Scientist: The binder covers a surface of strands and loops, bordered by helices, on a gammaproteobacterial ribosomal-protein-alanine acetyltransferase.

The target sequence is: MIIRPLAVTDAPLVHDFFVRNWHHLKPWVPQLAVSYKDAAQCASGVTRLVEAAQSGSSIRFLLLTDDQTQLVASCTLSQIVHGPFQACYMGYDIDAAYEGKGLMRALCQHAIAHAFGPLKLHRIMANYMPHNNRSARLLKRLGFKIEGVAQNYLEINGRWENHVLTALTHHQSPTSRFQ

The starting minibinder, 66 residues long, is: MSFFDFWDFGFSSKEDIELLLRQLRHVLEQEDDEDDDSPSSWFKRFHKLFFIRWLITQLIQALKAQ

The predicted pose of the binder on its target:
């Protein structure tokens, strides 16, 4: 298994992953994600993500098979904001065939280390629907703490869904104080 | 699975703008517990502010793509 940042040439792998896993992902994502079933739209999205990484606003890490022919999982740090926030969001997904093997945890740990190390952030936020038991267990094992519940947070499949709000803060923080 | 993994591919269509505006209106119309000074209330307000910032950023980018 290989972990590396998303590159523009990965667009076919990203599209293949989305198409293979759409049925599995659909209950958990907003309606907007449907456009990524189209290969050209997906390629445009990958280009935007690579540009966002170059500008420092977002970075997506991929988990690939050793021959790099199959995308297994991804983890994205998004809305990277320095200054008084020193925070980002974390999103993640994994191929259904690779669930329950500790792979998503390993990829998220890589992304978290990047957020607190090179990016010098203080705070990572990750949110999930209350019925998403896999996310709840993963985030707990990663050390995320529940900070609240947002009522009717996002519209998913025609319904406004509650989300559990979680965050992980950098515990070495006393000497590097920003909020 | 987390919401933001898919929205970061970008928003560029007029349909995307309408969805972002609907989402932004929804979050702005939700009432806060303004009398609660507890730490959990502060964290929820932080989450709400950071989410509103994200929505505004996506709207600006989508409008520039027009």
């Amino acid at each position: 298994m290989i972990i590396r940042p998303l590159a523009v040439t990965d667009a076919p792998l990203v599209h293949d992953f989305f198409v293979r896993n759409w049925h599995h992902l659909k209950p958990w994502v907003p309606q907007l994600a449907v456009s990524y079933k189209d290969a050209a739209q997906c390629a445009s999205g990958v280009t935007r993500l690579v540009e966002a990484a170059q500008s420092g606003s977002s970075i997506r890490f991929l988990l690939l098979t050793d021959d790099q022919t199959q995308l297994v999982a991804s983890c994205t740090l998004s809305q990277i904001v320095h200054g008084p926030f020193q925070a980002c969001y974390m999103g993640y997904d994994i191929d259904a065939a690779y669930e329950g093997k500790g792979l998503m945890r390993a990829l998220c740990q890589h992304a978290i280390a990047h957020a607190f190390g090179p990016l010098k952030l203080h705070r990572i936020m990750a949110n999930y629907m209350p019925h998403n038991n896999r996310s709840a267990r993963l985030l707990k094992r990663l050390g995320f703490k529940i900070e609240g519940v947002a009522q009717n947070y996002l519209e998913i499949n025609g319904r406004w869904e509650n989300h559990v709000l979680t965050a992980l803060t950098h515990h070495q923080s006393p000497t590097s104080r920003f909020q | 699975m987390s919401f933001f993994d898919f929205w970061d591919f970008g928003f560029s269509s007029k349909e995307d703008i309408e969805l972002l505006l609907r989402q932004l209106r929804h979050v702005l119309e939700q009432e806060d517990d303004e009398d609660d000074d507890s730490p959990s209330s502060w964290f929820k307000r932080f989450h709400k502010l950071f989410f509103i910032r994200w929505l505004i950023t996506q709207l600006i980018q989508a409008l520039k793509a027009q």

How do they meet?

Colleague: The binder touches the target with a phenylalanine-rich N-terminal loop and two helices. All structures and outcomes here are computed, so any change in binding is a prediction rather than a measurement. Each design adds substitutions to the incumbent, the best binder so far.

Scientist: What happens with F3V, F11M and D16G?

Colleague: That design is predicted to bind more weakly. Binder Phe3 rests on target Pro30 and Leu154, whereas valine lies at Tyr92, with a hydrogen bond between backbones. Met11 keeps the contact with target Leu32, but Gly16 loses it. Smaller side chains may bury less surface.

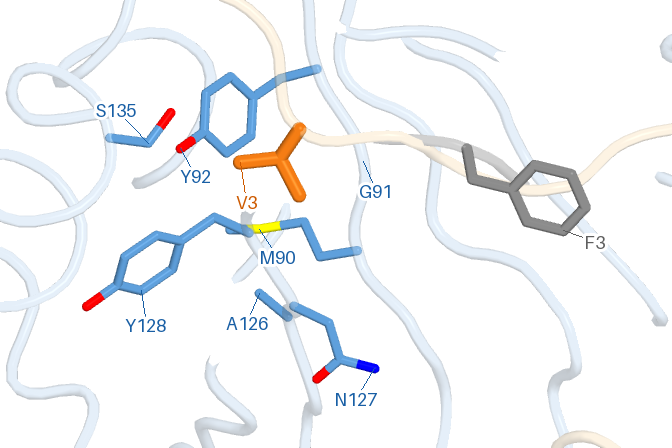
F3V near target Tyr92 and Tyr128, with the old binder laid onto the new pose, the old side chain gray, the new one orange and target residues blue. Throughout, dashed lines are the polar contacts of just the one model drawn; the description keeps to bonds found in a majority of the models.

Scientist: And F4L, F11M and R22A?

Colleague: They are expected to hurt. Binder Leu4 and Met11 preserve the contacts with target Tyr89 and Leu32. Arg22, in the first helix, forms a salt bridge with target Glu155, while alanine only grazes Trp160. The lost charge pair is a plausible cause.

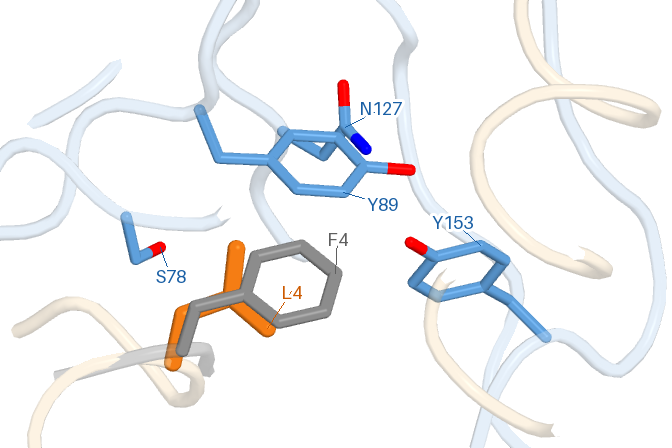
F4L with target Ser78, Tyr89, Asn127 and Tyr153.

Scientist: What about W7N, F43A and H47A?

Colleague: This is expected to be a much weaker binder. Asn7 gives up the tryptophan's packing against target Pro30 and Leu32. In the second helix, Ala43 still touches target Glu147, but Ala47 loses the histidine's hydrogen bond to Glu147 and its contact with Met125. Positions 7 and 47 look the likelier culprits.

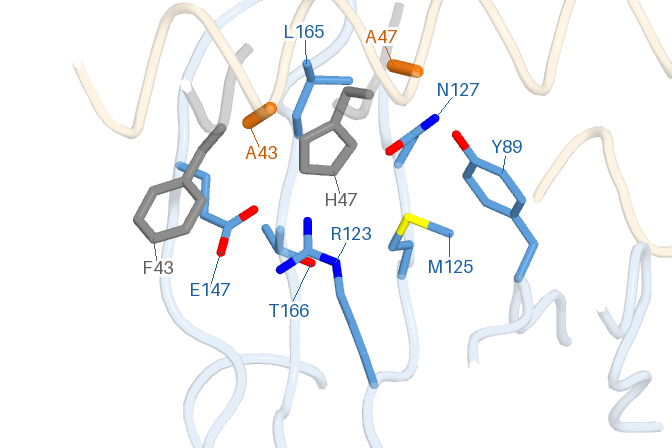
H47A and F43A with target Met125, Glu147 and Leu165.

Scientist: How do F50W and R53H fare?

Colleague: The pair is predicted to bind more weakly. Binder Phe50 sits among target Gln79, Val81, Ala87, Cys88, Tyr89 and Met125. Tryptophan reaches Phe85 but loses Cys88 and a backbone hydrogen bond to Gln79, so it may be too bulky. His53 keeps the arginine's hydrogen bond to target Gln79 but leaves Val81.

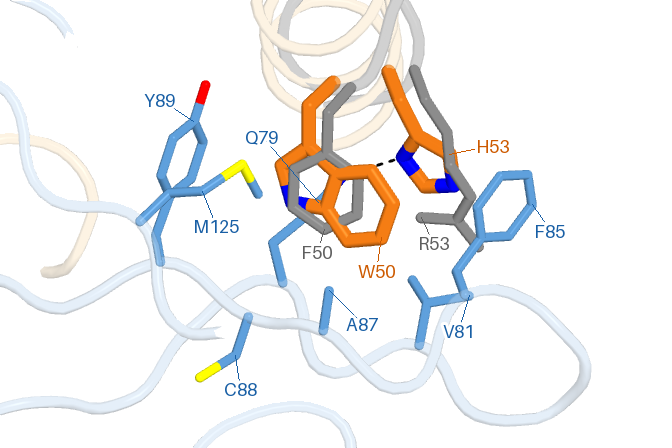
F50W and R53H with target Gln79, Val81, Phe85 and Tyr89.

Scientist: Take F3K, L19F and Q23E.

Colleague: They are expected to hurt badly, and the binder cannot be placed with confidence. In the incumbent, Phe3 and Leu19 touch nonpolar target residues, while Gln23 hydrogen-bonds to the backbone of target Tyr153. New charges might suit these surroundings poorly, but there are no reliable contacts to check.

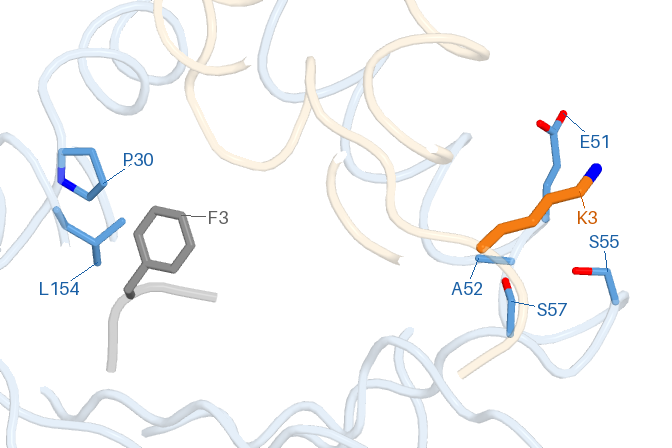
F3K laid onto the earlier design's pose, with target Pro30 and Leu154.

Scientist: What of Q23V, F43K and F51L?

Colleague: A weaker binder is expected. Val23 still touches target Trp160 but loses Leu154 and the hydrogen bond to Tyr153, which its side chain cannot make. Lys43 stays against target Glu147. Leu51 keeps target Tyr153, losing Leu154 and a backbone hydrogen bond to Tyr89. Their separate effects are unclear.

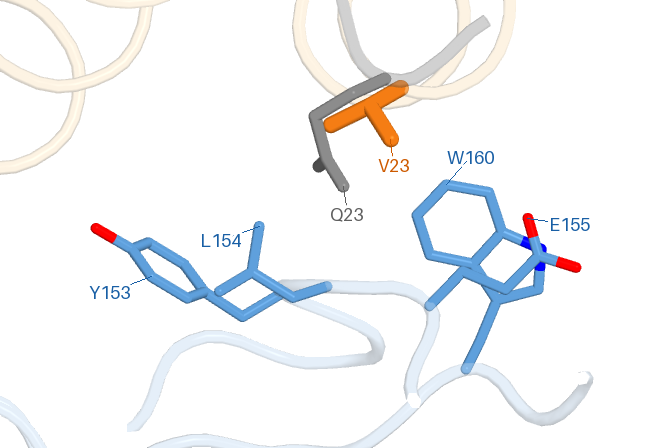
Q23V with target Tyr153, Leu154, Glu155 and Trp160.

Scientist: And F43A, R53Y and W54T?

Colleague: This design is predicted to bind more tightly and becomes the incumbent. Tyr53 trades the arginine's hydrogen bond to target Gln79 for packing on Phe85 alongside Val81, a patch that plausibly suits a ring. The smaller Thr54 and Ala43 still touch target Gln79 and Glu147. The binder's loop also shifts, pairing Phe3's backbone with that of target Tyr92, so no single substitution earns the credit.

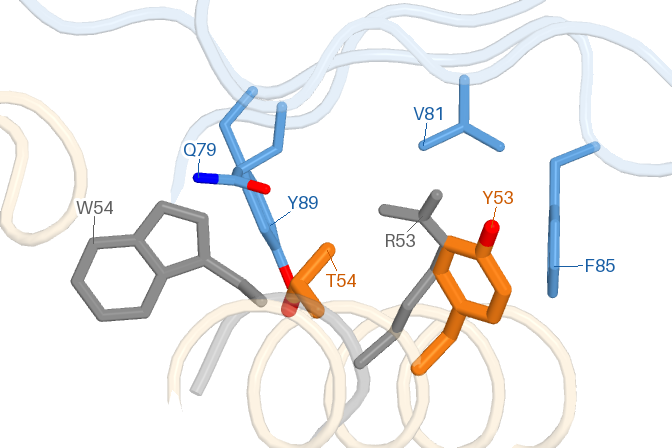
R53Y and W54T with target Gln79, Val81, Phe85 and Tyr89.

Scientist: With those carried forward, what do S40E and F51L do?

Colleague: They are expected to help, and both join the incumbent. Binder position 40 only brushes target Glu147, before and after. Leu51 keeps target Tyr153 and releases Leu154, which binder Trp7 now reaches. Perhaps leucine makes room, but the contacts explain little, and F51L also appears in an earlier design predicted to be weaker.

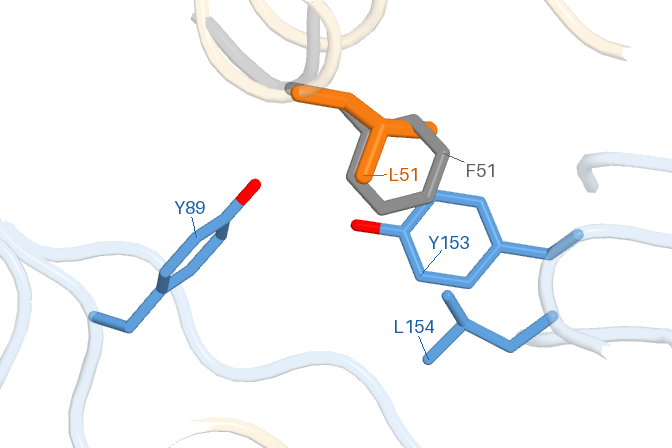
F51L with target Tyr89, Tyr153 and Leu154.

Scientist: What comes of F3L, F46T and F50H?

Colleague: The design is predicted to bind far more weakly. Binder Phe3 now occupies a pocket formed by target Met90 to Tyr92 and Ala126 to Tyr128, which leucine fills less fully. Thr46 keeps target Arg123 but loses Phe85, Ala87 and Met125. His50 hydrogen-bonds to the backbone of target Gln79 but loses Phe85 and Cys88. Reduced packing probably outweighs that bond.

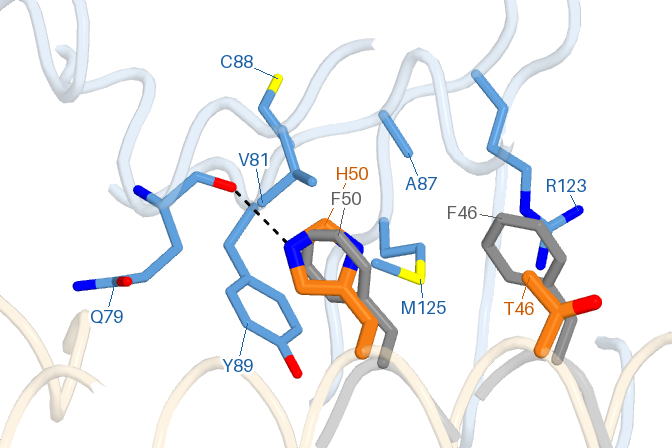
F50H and F46T with target Gln79, Tyr89, Arg123 and Met125.

Scientist: How about F3W and F4Y?

Colleague: Predicted binding is about the same, so the incumbent stays. Trp3 holds on to target Tyr92, backbone bond included, but loses the rest of the pocket. Tyr4 touches target Val29 as phenylalanine does. The contacts don't show why the loss costs so little.

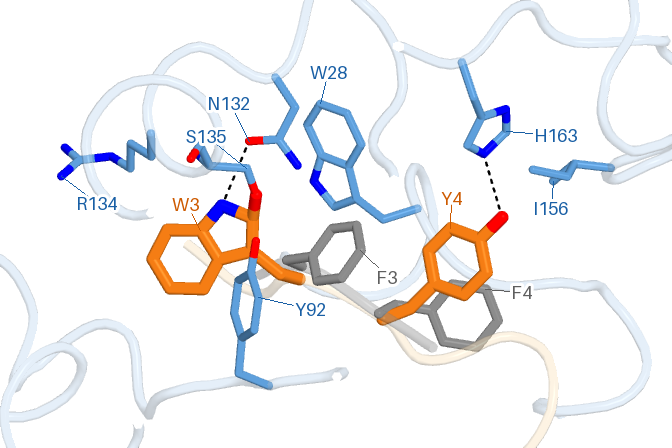
F3W and F4Y with target Trp28, Tyr92 and Ser135.

Scientist: And D5N, W7F and T54S?

Colleague: They are expected to make little difference and aren't kept. Asn5 exchanges the aspartate's hydrogen bond to target Ser78 for contact with Tyr89. Ser54 retains target Gln79 but not Tyr89. Phe7 loses target Leu154 yet still covers Gln79 and Tyr89, suggesting that a smaller aromatic ring suffices.

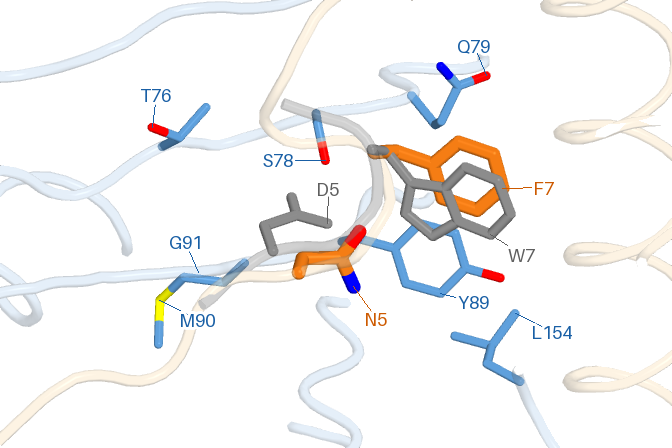
W7F and D5N with target Ser78, Gln79, Tyr89 and Leu154.

Scientist: What follows from M1Q, W7V and F46V?

Colleague: A much weaker binder is expected. Gln1 lies against target Asp93, abandoning methionine's site around Tyr92, Ile94 and Met104. Val7 finds no lasting contact, and Val46 scarcely reaches target Arg123. Valine seems too short to replace either ring.

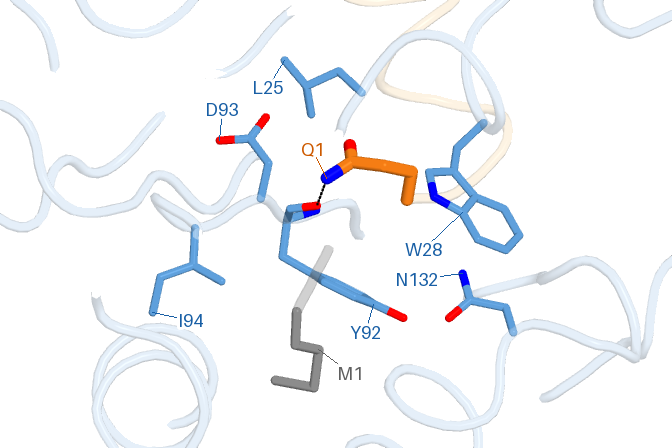
M1Q with target Tyr92, Asp93 and Ile94, the old binder laid onto the new pose.

Scientist: Consider F3P, A43F and H47Y.

Colleague: These are expected to hurt severely. Pro3 leaves the pocket for target His163 and, having no amide hydrogen, cannot donate a backbone bond to Tyr92. Phe43 touches target Glu147, as alanine does. Tyr47 still hydrogen-bonds to target Glu147 but swaps the bond to Arg123 for one to Thr166's backbone. Proline is my main suspect, though it isn't isolated.

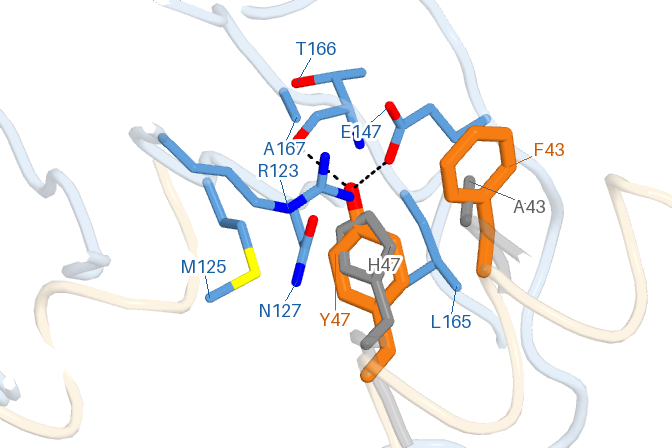
H47Y and A43F with target Arg123, Glu147 and Thr166.

Scientist: What about Q23N and F46H?

Colleague: The design is predicted to bind about as tightly, leaving the incumbent in place. Asn23 preserves glutamine's hydrogen bond, which now goes to the backbone of target Glu155. His46 loses target Phe85 and Ala87 but keeps Met125 and hydrogen-bonds to Arg123. A flat ring may preserve what threonine and valine cannot.

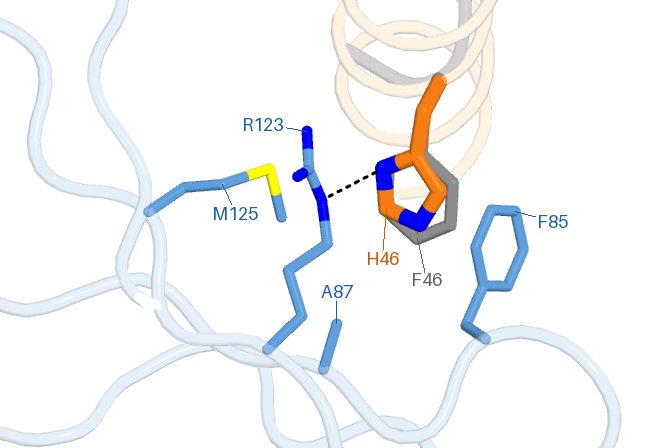
F46H with target Phe85, Ala87, Arg123 and Met125.

Scientist: And F3M with E40K?

Colleague: No clear change is expected, and neither is adopted. Binder Met3 keeps target Tyr92, Ala126 and Tyr128 and reaches Ser135, so a long, flexible side chain may adapt to the pocket. Lys40 only skims target Glu147, which could explain why reversing the charge seems to matter little.

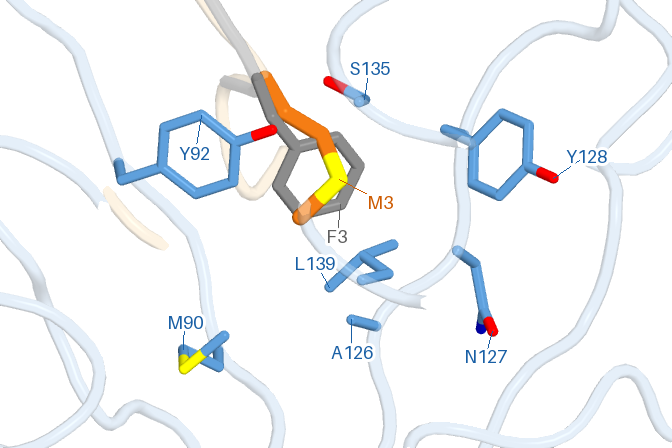
F3M with target Tyr92, Ala126, Tyr128 and Ser135.

Scientist: How do D8E and L49K compare?

Colleague: They are predicted to bind far more weakly, with no dependable placement of the binder. In the incumbent, Asp8 forms a salt bridge with target Arg60, and Leu49 rests on target Phe85. The longer glutamate might misalign the bridge, or lysine might disrupt nonpolar packing.

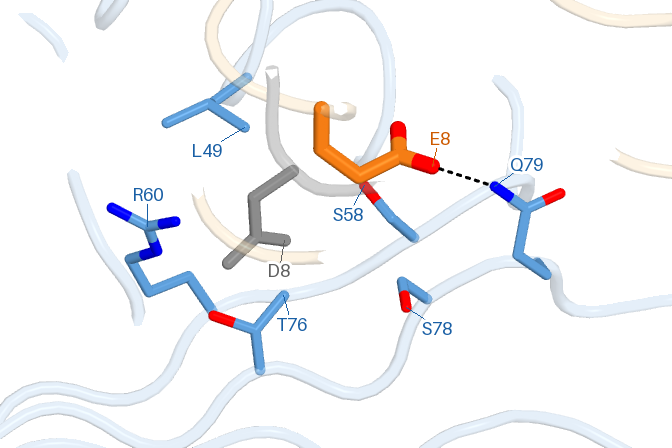
D8E with target Arg60, Thr76 and Ser78.

Scientist: What do M1S and S2N do?

Colleague: Binding is expected to stay much the same, as does the incumbent. Ser1 barely reaches methionine's site, and Asn2 moves from target Trp28 and Asn132 to Leu25. Binder Phe4 gains target Phe18 and Leu25, perhaps compensating. Met1 therefore seems less important than its contacts suggest.

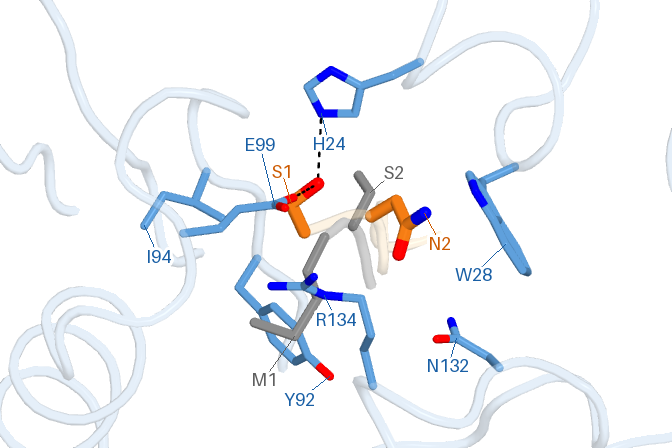
M1S and S2N with target Trp28, Ile94, Glu99 and Asn132.

Scientist: And F3V with R22M?

Colleague: The pair is expected to hurt. Binder Val3 retains target Tyr92 and its backbone bond but loses the remaining pocket. Met22 touches target Trp160 in place of the salt bridge to Glu155. Either could contribute, as earlier designs with valine at 3 or without Arg22 are also predicted to be weaker.

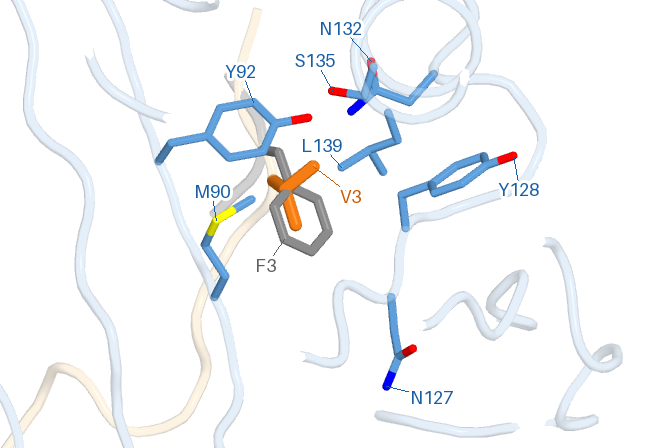
F3V with target Met90, Tyr92, Asn127 and Tyr128.

Scientist: Which design is best overall?

Colleague: The incumbent carrying S40E, F43A, F51L, R53Y and W54T. It is predicted to bind much more tightly than the start, with a confidently modelled interface.

Its sequence is: MSFFDFWDFGFSSKEDIELLLRQLRHVLEQEDDEDDDSPESWAKRFHKLFLIYTLITQLIQALKAQ

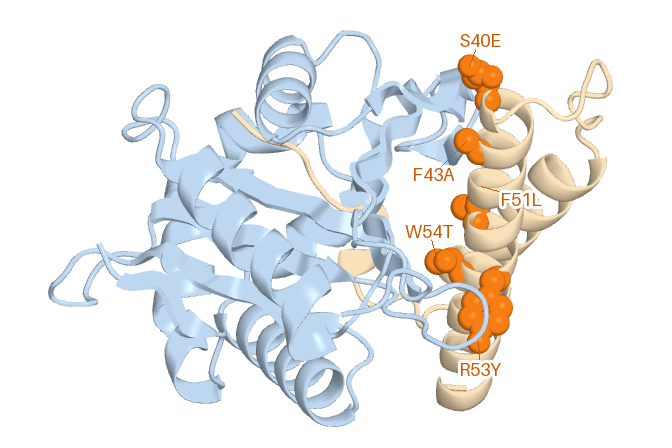
The whole final complex, with the target pale blue, the binder pale orange and side chains that differ from the start as orange spheres.

Scientist: So what does this target want from a binder?

Colleague: Since substitutions come in groups, each preference is an inference. In the binder's loop, the predictions favor a large nonpolar side chain at 3 (phenylalanine, methionine or tryptophan) beside target Tyr92, an aromatic at 7 over Gln79 and Tyr89, and aspartate at 8 facing Arg60. In the first helix, they favor Arg22 opposite target Glu155 and an amide at 23 to bond with the nearby backbone.

In the second helix, they favor a ring at 46, His47 beside target Glu147, and Phe50 between target Val81, Tyr89 and Met125. Tyr53 over target Phe85 does well in combination with smaller residues at 43, 51 and 54, while positions 1, 2 and 40 appear tolerant. The predictions argue against valine or proline at 3, short side chains at 7, 46 or 47, replacing Phe50, breaking the salt bridges and putting charge on nonpolar patches.